A nanobody against an iron-only hydrogenase system regulator, one step at a time

The target is the iron-only hydrogenase system regulator from Bacillota, possibly one domain of it: MECNIMVVRIGERLGTSPKAQEVLSRFGCSIRARLGLHEAGDECSDEGVLILQLTGEKAEMKALEAALNKLESVKAKLVTLD
The parent sequence we start from is a nanobody, numbered straight along the chain as shown: DVQLVESGGGLVQPGGSLRLSCAASESIADIDHMAWYRQGPGEQRELVAVIDTDGEAHYADSVKGRFTISRDNAKNMVYLLMSNLRPEDTAVYYCNRLHGTPWGQGTQVTVSS
Nothing here has been measured: the structures are predicted models, and the binding outcomes are computed estimates drawn from them.

The first step makes two changes, D54->L in the second binding loop (CDR2) and L98->I in the third (CDR3). Carrying D54->L + L98->I, the binder is probably weaker than the parent sequence. In the parent, D54 forms a salt bridge with the target's K70, and L98 packs against the target's F27 and E60. The new model is too uncertain to read contacts from. Leucine has no charge to offer K70, which may be the main cost; isoleucine is as greasy as leucine, so its share is unclear. The parent stays.

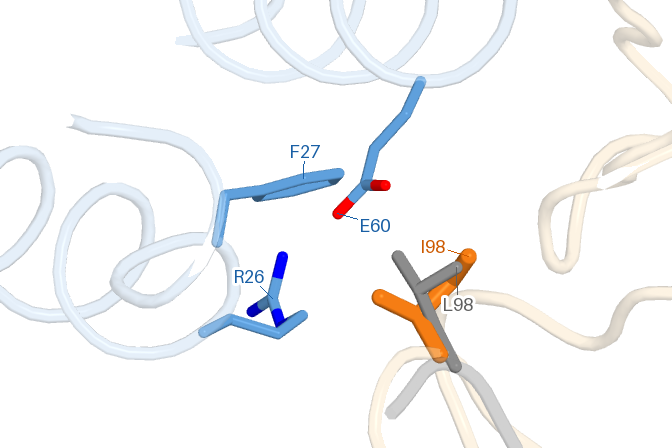
L98->I in close-up, with the old side chain in gray, the new one in orange, and the target's R26, F27 and E60 in blue. Each close-up shows one of several predicted models, with close polar atoms joined by dashes; the text counts only contacts that most of the models share.

Now D32->N, in the first binding loop (CDR1), together with D54->Y in CDR2. With D32->N + D54->Y in place, the target is predicted to be engaged worse than by the parent sequence. D32 packs on the target's R26 and pairs with its charge, while D54 does the same job of pairing at K70. Again the variant's pose can't be trusted in detail. Both changes remove a negative charge that faces a positive one, and that loss plausibly explains the result. The parent stays.

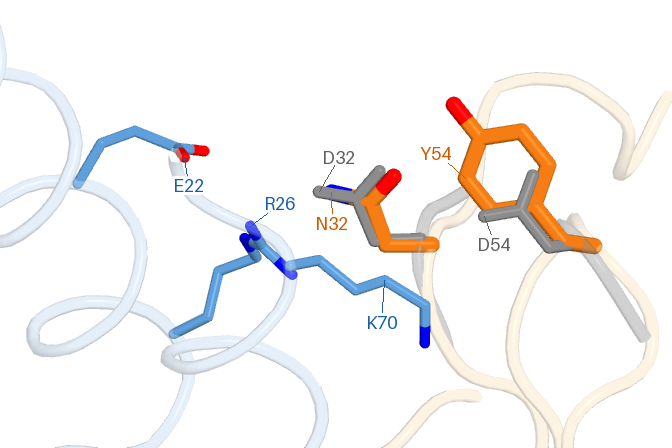
D32->N and D54->Y in close-up, with the target's E22, R26 and K70.

The next step is D32->K in CDR1 with L98->M in CDR3. Binding after D32->K + L98->M is predicted to be far weaker. The parent's D32 has its salt bridge to the target's R26, and L98 sits on F27 and E60. No reliable contacts can be read for the variant, but lysine would bring a positive charge towards the positive R26, so repulsion is a likely part of the story. Methionine's part can't be separated out. The parent is unchanged.

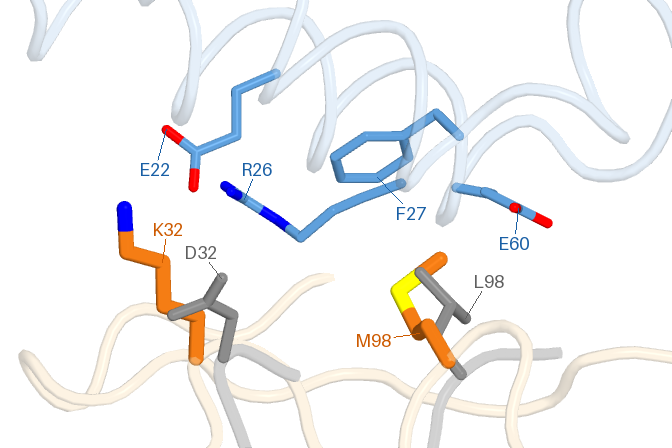
D32->K and L98->M in close-up, with the target's E22, R26, F27 and E60.

Two neighbours in CDR1 change next: D32->F and H33->E. Carrying D32->F + H33->E, the binder is probably stronger than the parent sequence. F32 still packs on the target's R26 but gives up D32's salt bridge. E33 picks that bridge up, and it keeps the packing on the target's F27 that H33 had. So the negative charge facing R26 has moved over by one residue, and the aromatic ring at 32 can still lie against the arginine. The two changes arrive together, so neither gets sole credit. Both go into the parent.

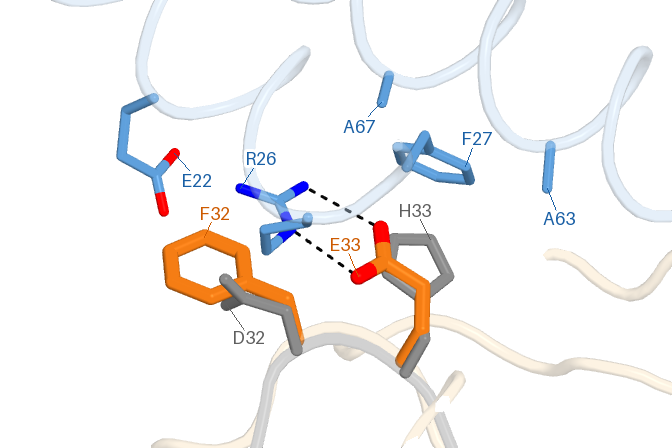
D32->F and H33->E in close-up, with the target's E22, R26, F27, A63 and A67.

From that new parent, we have F32->E in CDR1 and H99->R in CDR3. With F32->E + H99->R in place, the target is predicted to be engaged about as well as by the parent sequence. E32 packs on the target's R26 and gains a salt bridge with K70, but the binder's E56 loses its own bridge to K70. At 99, the histidine packs on C29 and E60 and hydrogen-bonds to E60. The arginine instead packs on R26, F27 and C29, with a hydrogen bond to the backbone of S25. Gains and losses may simply cancel. The parent stays.

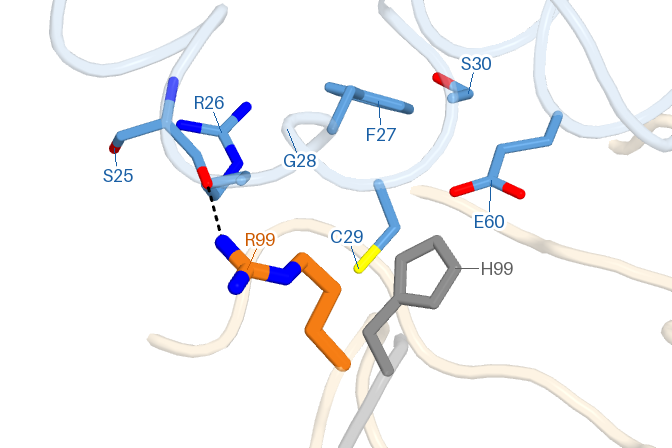
H99->R in close-up, with the target's S25, R26, F27, G28, C29, S30 and E60.

F32->E comes round again, this time with V50->I in CDR2. Binding after F32->E + V50->I is predicted to be stronger. V50 makes only slight contact with the target's A59 and A63, whereas I50 packs properly on E60 and A63. E32 keeps the packing on R26, although E56 again loses its bridge to K70. The extra bulk of isoleucine probably fills space beside the helix carrying A63, but the step doesn't isolate it from F32->E. Both changes are carried forward.

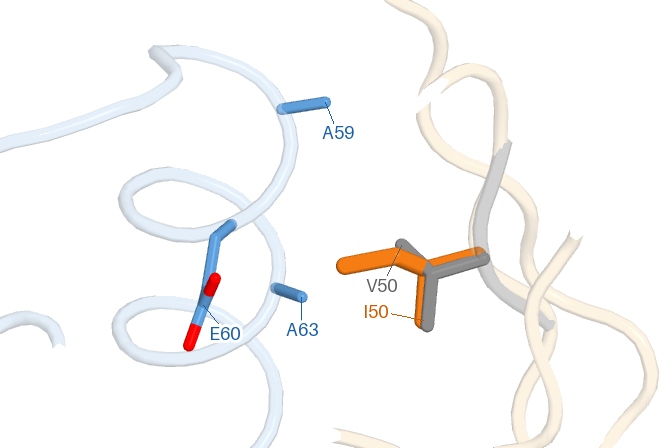
V50->I in close-up, with the target's A59, E60 and A63.

Here is E32->W in CDR1 with H99->I in CDR3. Carrying E32->W + H99->I, the binder is probably much weaker than the parent sequence. E32 was packing on the target's R26, and H99 was packing on C29 and E60 with a hydrogen bond to E60. The variant's pose is too unsure to show what replaces them. Isoleucine's side chain cannot hydrogen-bond, so that link to E60 is a likely casualty. We keep the parent.

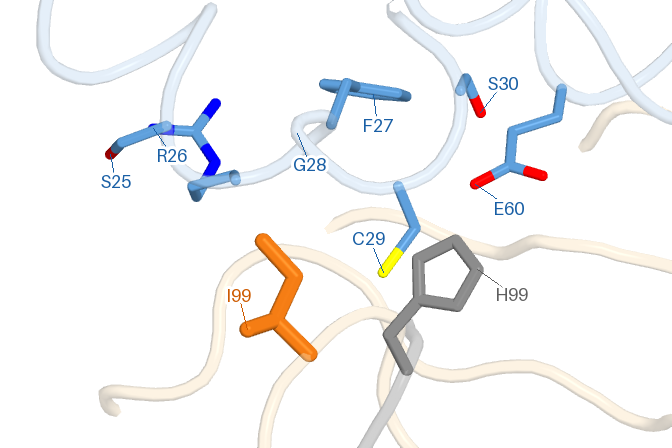
H99->I in close-up, with the target's S25, R26, F27, G28, C29, S30 and E60.

Next, Y59->P in CDR2 with H99->N in CDR3. With Y59->P + H99->N in place, the target is predicted to be engaged better than by the parent sequence. Position 59 grazes the target's A59 before and after, so its contacts explain little. N99 keeps the packing on C29 and the hydrogen bond to E60, and adds a hydrogen bond to the backbone of R26. The binder's E46 also no longer crowds the like-charged E57. A small polar side chain seems to suit this spot, though proline may contribute too. Both changes join the parent.

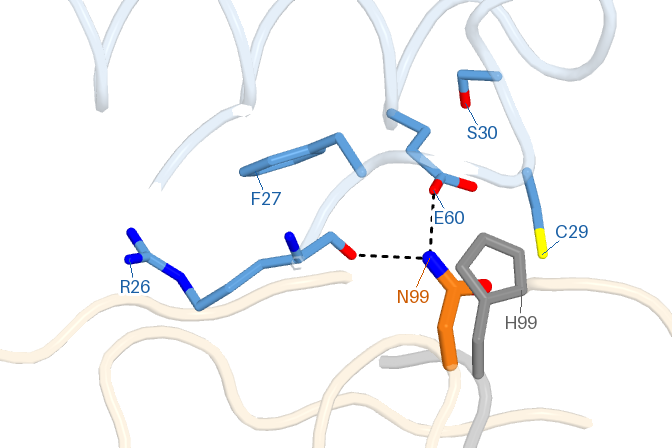
H99->N in close-up, with the target's R26, F27, C29, S30 and E60.

Now E33->Q in CDR1 with N99->I in CDR3. Binding after E33->Q + N99->I is predicted to be far weaker. Q33 stays on the target's F27, but holds R26 by a hydrogen bond rather than a salt bridge. I99 loses both of asparagine's hydrogen bonds and only skims S25 and R26, and the neighbouring L98 comes off E60. Lost charge and lost polarity both plausibly count. The parent stands.

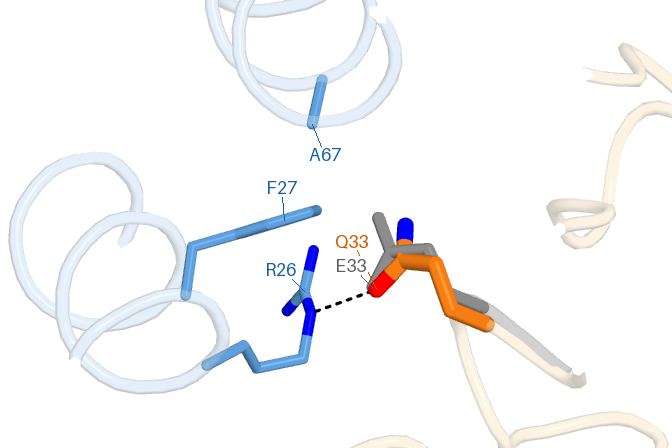
E33->Q in close-up, with the target's R26, F27 and A67.

This step puts H33 and V50 back: E33->H in CDR1 and I50->V in CDR2. Carrying E33->H + I50->V, the binder is probably much weaker than the parent sequence. H33 packs on the target's F27 but has no salt bridge with R26. V50 slips back to slight contact with A59 and A63, where I50 packed on E60 and A63. A missing charge pair and a smaller greasy side chain fit the drop, in proportions we can't tell. The parent stays as it was.

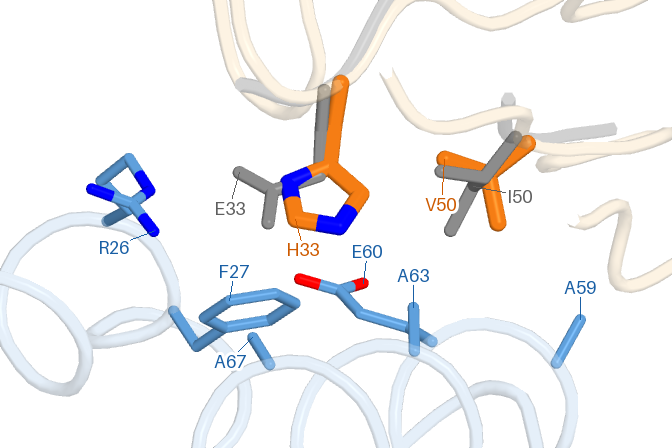
E33->H and I50->V in close-up, with the target's R26, F27, A59, E60, A63 and A67.

We turn to D52->E in CDR2 with L98->V in CDR3. With D52->E + L98->V in place, the target is predicted to be engaged far worse than by the parent sequence. D52 bridges to the target's K70, and L98 packs on F27 and E60. Glutamate keeps the charge and valine stays greasy, so the chemistry is conserved while the sizes change. Size may therefore matter at one or both positions, but without a dependable pose the contacts don't settle it. The parent is kept.

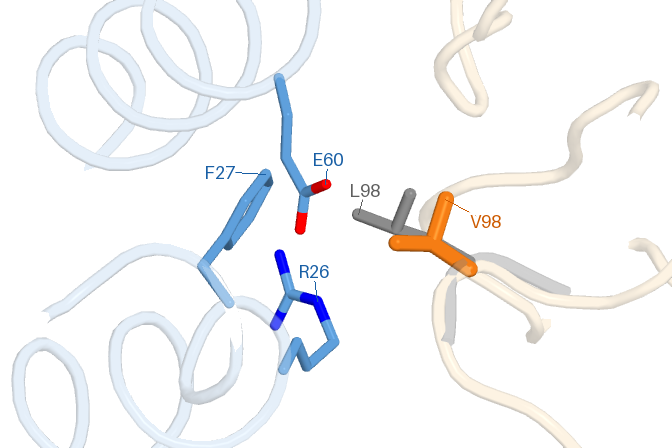
L98->V laid onto the earlier design's pose, with the target's R26, F27 and E60.

Next come E56->T in CDR2 and N99->L in CDR3. Binding after E56->T + N99->L is predicted to be far weaker. E56 only grazes the target's A66 in this parent, so it has little contact to lose. N99 has more at stake: packing on C29 and hydrogen bonds to E60 and the backbone of R26. Leucine's side chain can make neither bond, which is the likelier cause, though the pose is too uncertain to confirm it. The parent remains.

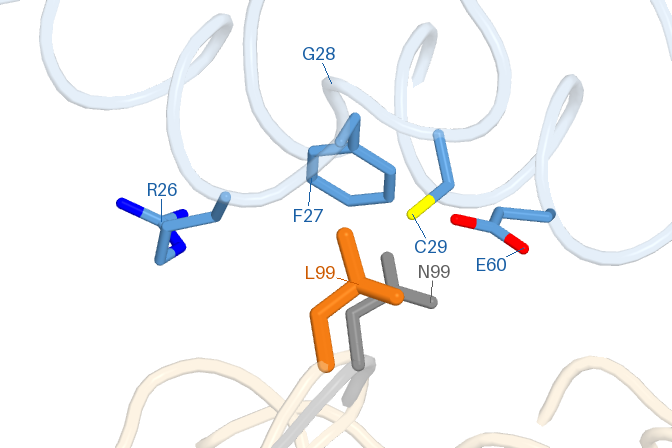
N99->L laid onto the earlier design's pose, with the target's R26, F27, G28, C29 and E60.

Consider E32->D in CDR1 with I50->T in CDR2. Carrying E32->D + I50->T, the binder is probably much weaker than the parent sequence. In this parent E32 packs on the target's R26 and bridges to K70, and I50 packs on E60 and A63. Aspartate has the same charge on a shorter side chain, and threonine is smaller and more polar than isoleucine. Lost reach and lost greasy surface are both reasonable suspects, but the model gives no reliable new contacts. No change is kept.

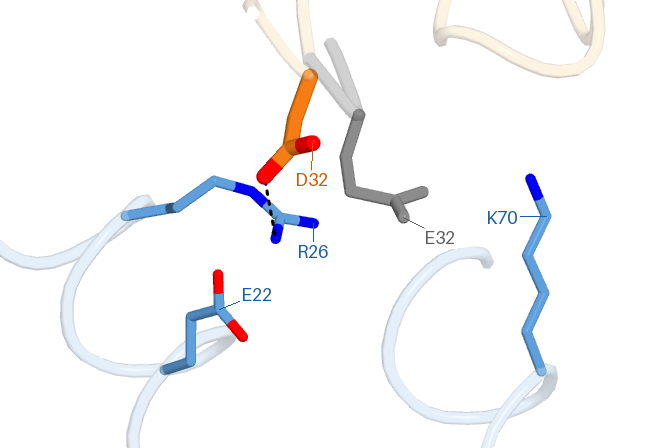
E32->D in close-up, with the target's E22, R26 and K70.

Then D52->N in CDR2 with N99->R in CDR3. With D52->N + N99->R in place, the target is predicted to be engaged worse than by the parent sequence. N52 hardly meets the target's K70, where D52 had a salt bridge. R99 still packs on C29 but drops the hydrogen bonds to E60 and the R26 backbone. Neutralising the aspartate probably costs the charge pair at K70. The parent holds.

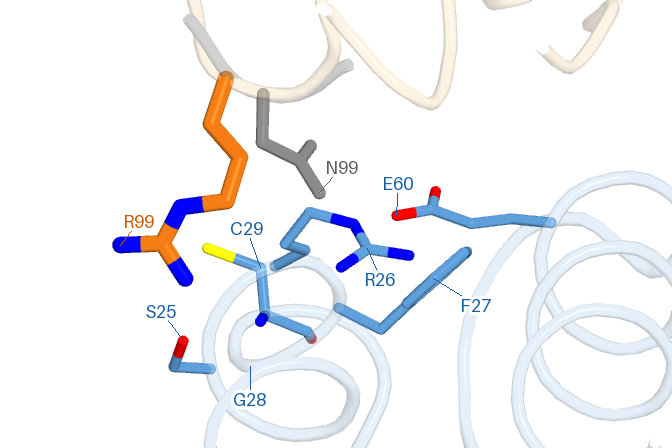
N99->R in close-up, with the target's S25, R26, F27, G28, C29 and E60.

Now E33->D in CDR1 with L98->D in CDR3. Binding after E33->D + L98->D is predicted to be far weaker. E33 bridges to the target's R26 and packs on F27; L98 packs on F27 and E60. The new pose is unreliable, but D98 would put a charge where a greasy side chain met F27, and a negative one near the negative E60. That looks costly, whatever E33->D adds. The parent stays.

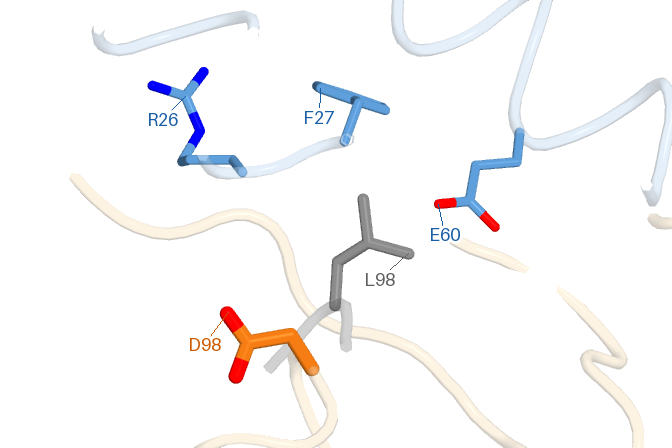
L98->D laid onto the earlier design's pose, with the target's R26, F27 and E60.

Here we have H58->F in CDR2 with N99->K in CDR3. Carrying H58->F + N99->K, the binder is probably no different from the parent sequence. F58 keeps H58's packing on the target's A59, K62 and A63, and reaches A66 as well. K99 loses asparagine's hydrogen bonds and just brushes S25 and R26, while L98 comes off E60. More greasy contact at 58 may be offsetting the losses in CDR3. Neither change is carried forward.

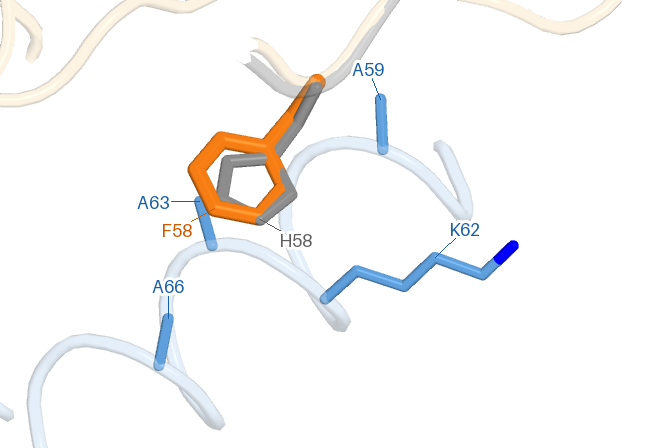
H58->F in close-up, with the target's A59, K62, A63 and A66.

Next, I50->L in CDR2 with N99->M in CDR3. With I50->L + N99->M in place, the target is predicted to be engaged far worse than by the parent sequence. L50 holds on to A63 but loses E60. M99 packs widely, on R26, F27, G28 and C29, yet both of N99's hydrogen bonds are gone. Elsewhere E33 gains packing on R26 and H58 loses K62. Added packing apparently doesn't make up for the lost polar contacts. The parent stays.

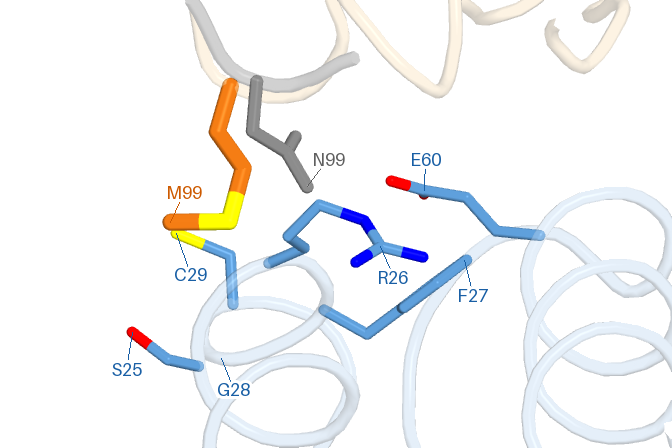
N99->M in close-up, with the target's S25, R26, F27, G28, C29 and E60.

This step is E33->A in CDR1 with D54->R in CDR2. Binding after E33->A + D54->R is predicted to be far weaker. E33 pairs with the target's R26 and packs on F27, and D54 pairs with K70. Alanine removes one negative charge, and arginine swaps the other for a positive charge facing a lysine. Both likely hurt, though the variant's pose is too doubtful to show how. The parent is unchanged.

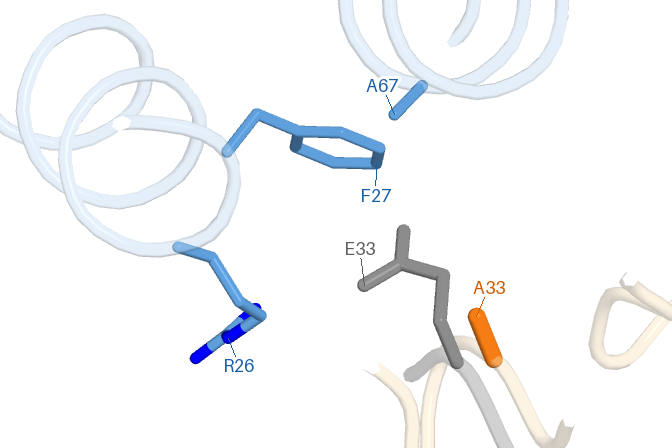
E33->A in close-up, with the target's R26, F27 and A67.

That leaves the parent from the Y59->P + H99->N step as the best of the run, predicted to bind far better than the starting nanobody. It differs from the start by D32->E, H33->E, V50->I, Y59->P and H99->N: DVQLVESGGGLVQPGGSLRLSCAASESIADIEEMAWYRQGPGEQRELVAIIDTDGEAHPADSVKGRFTISRDNAKNMVYLLMSNLRPEDTAVYYCNRLNGTPWGQGTQVTVSS

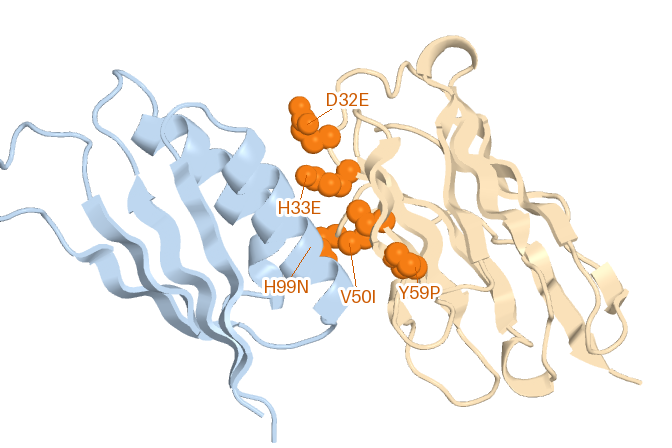
The whole final complex, with the target in pale blue, the binder in pale orange, and the side chains that differ from the start as orange spheres.

So what does this target want from a binder? Every step changed two positions, so these are leanings in the predictions, not proofs. The target offers two positive charges, R26 and K70, and the predictions favor negative side chains facing them. E33 covers R26, and every step that replaces it comes out far worse, even with aspartate or glutamine. D52 and D54 cover K70, and each step altering them loses ground. At 32, glutamate sits in the best design and phenylalanine also appears in an improved one, while lysine, tryptophan and aspartate-for-glutamate all fall in steps that do far worse.

Between those charges the target wants well-fitted greasy contact. Isoleucine at 50 is favored over valine, threonine and leucine, and L98, resting on F27 and E60, has no replacement that holds up. Position 58 looks more tolerant, since phenylalanine there comes out level.

Position 99 favors a small polar side chain that can hydrogen-bond to E60 and the R26 backbone. Isoleucine, leucine and methionine there all sit in steps that do far worse, while arginine and lysine range from level to worse. What to avoid, then, is positive charge facing R26 or K70, greasy side chains at 99, and trimming or reshaping the side chains at 33, 50 and 98.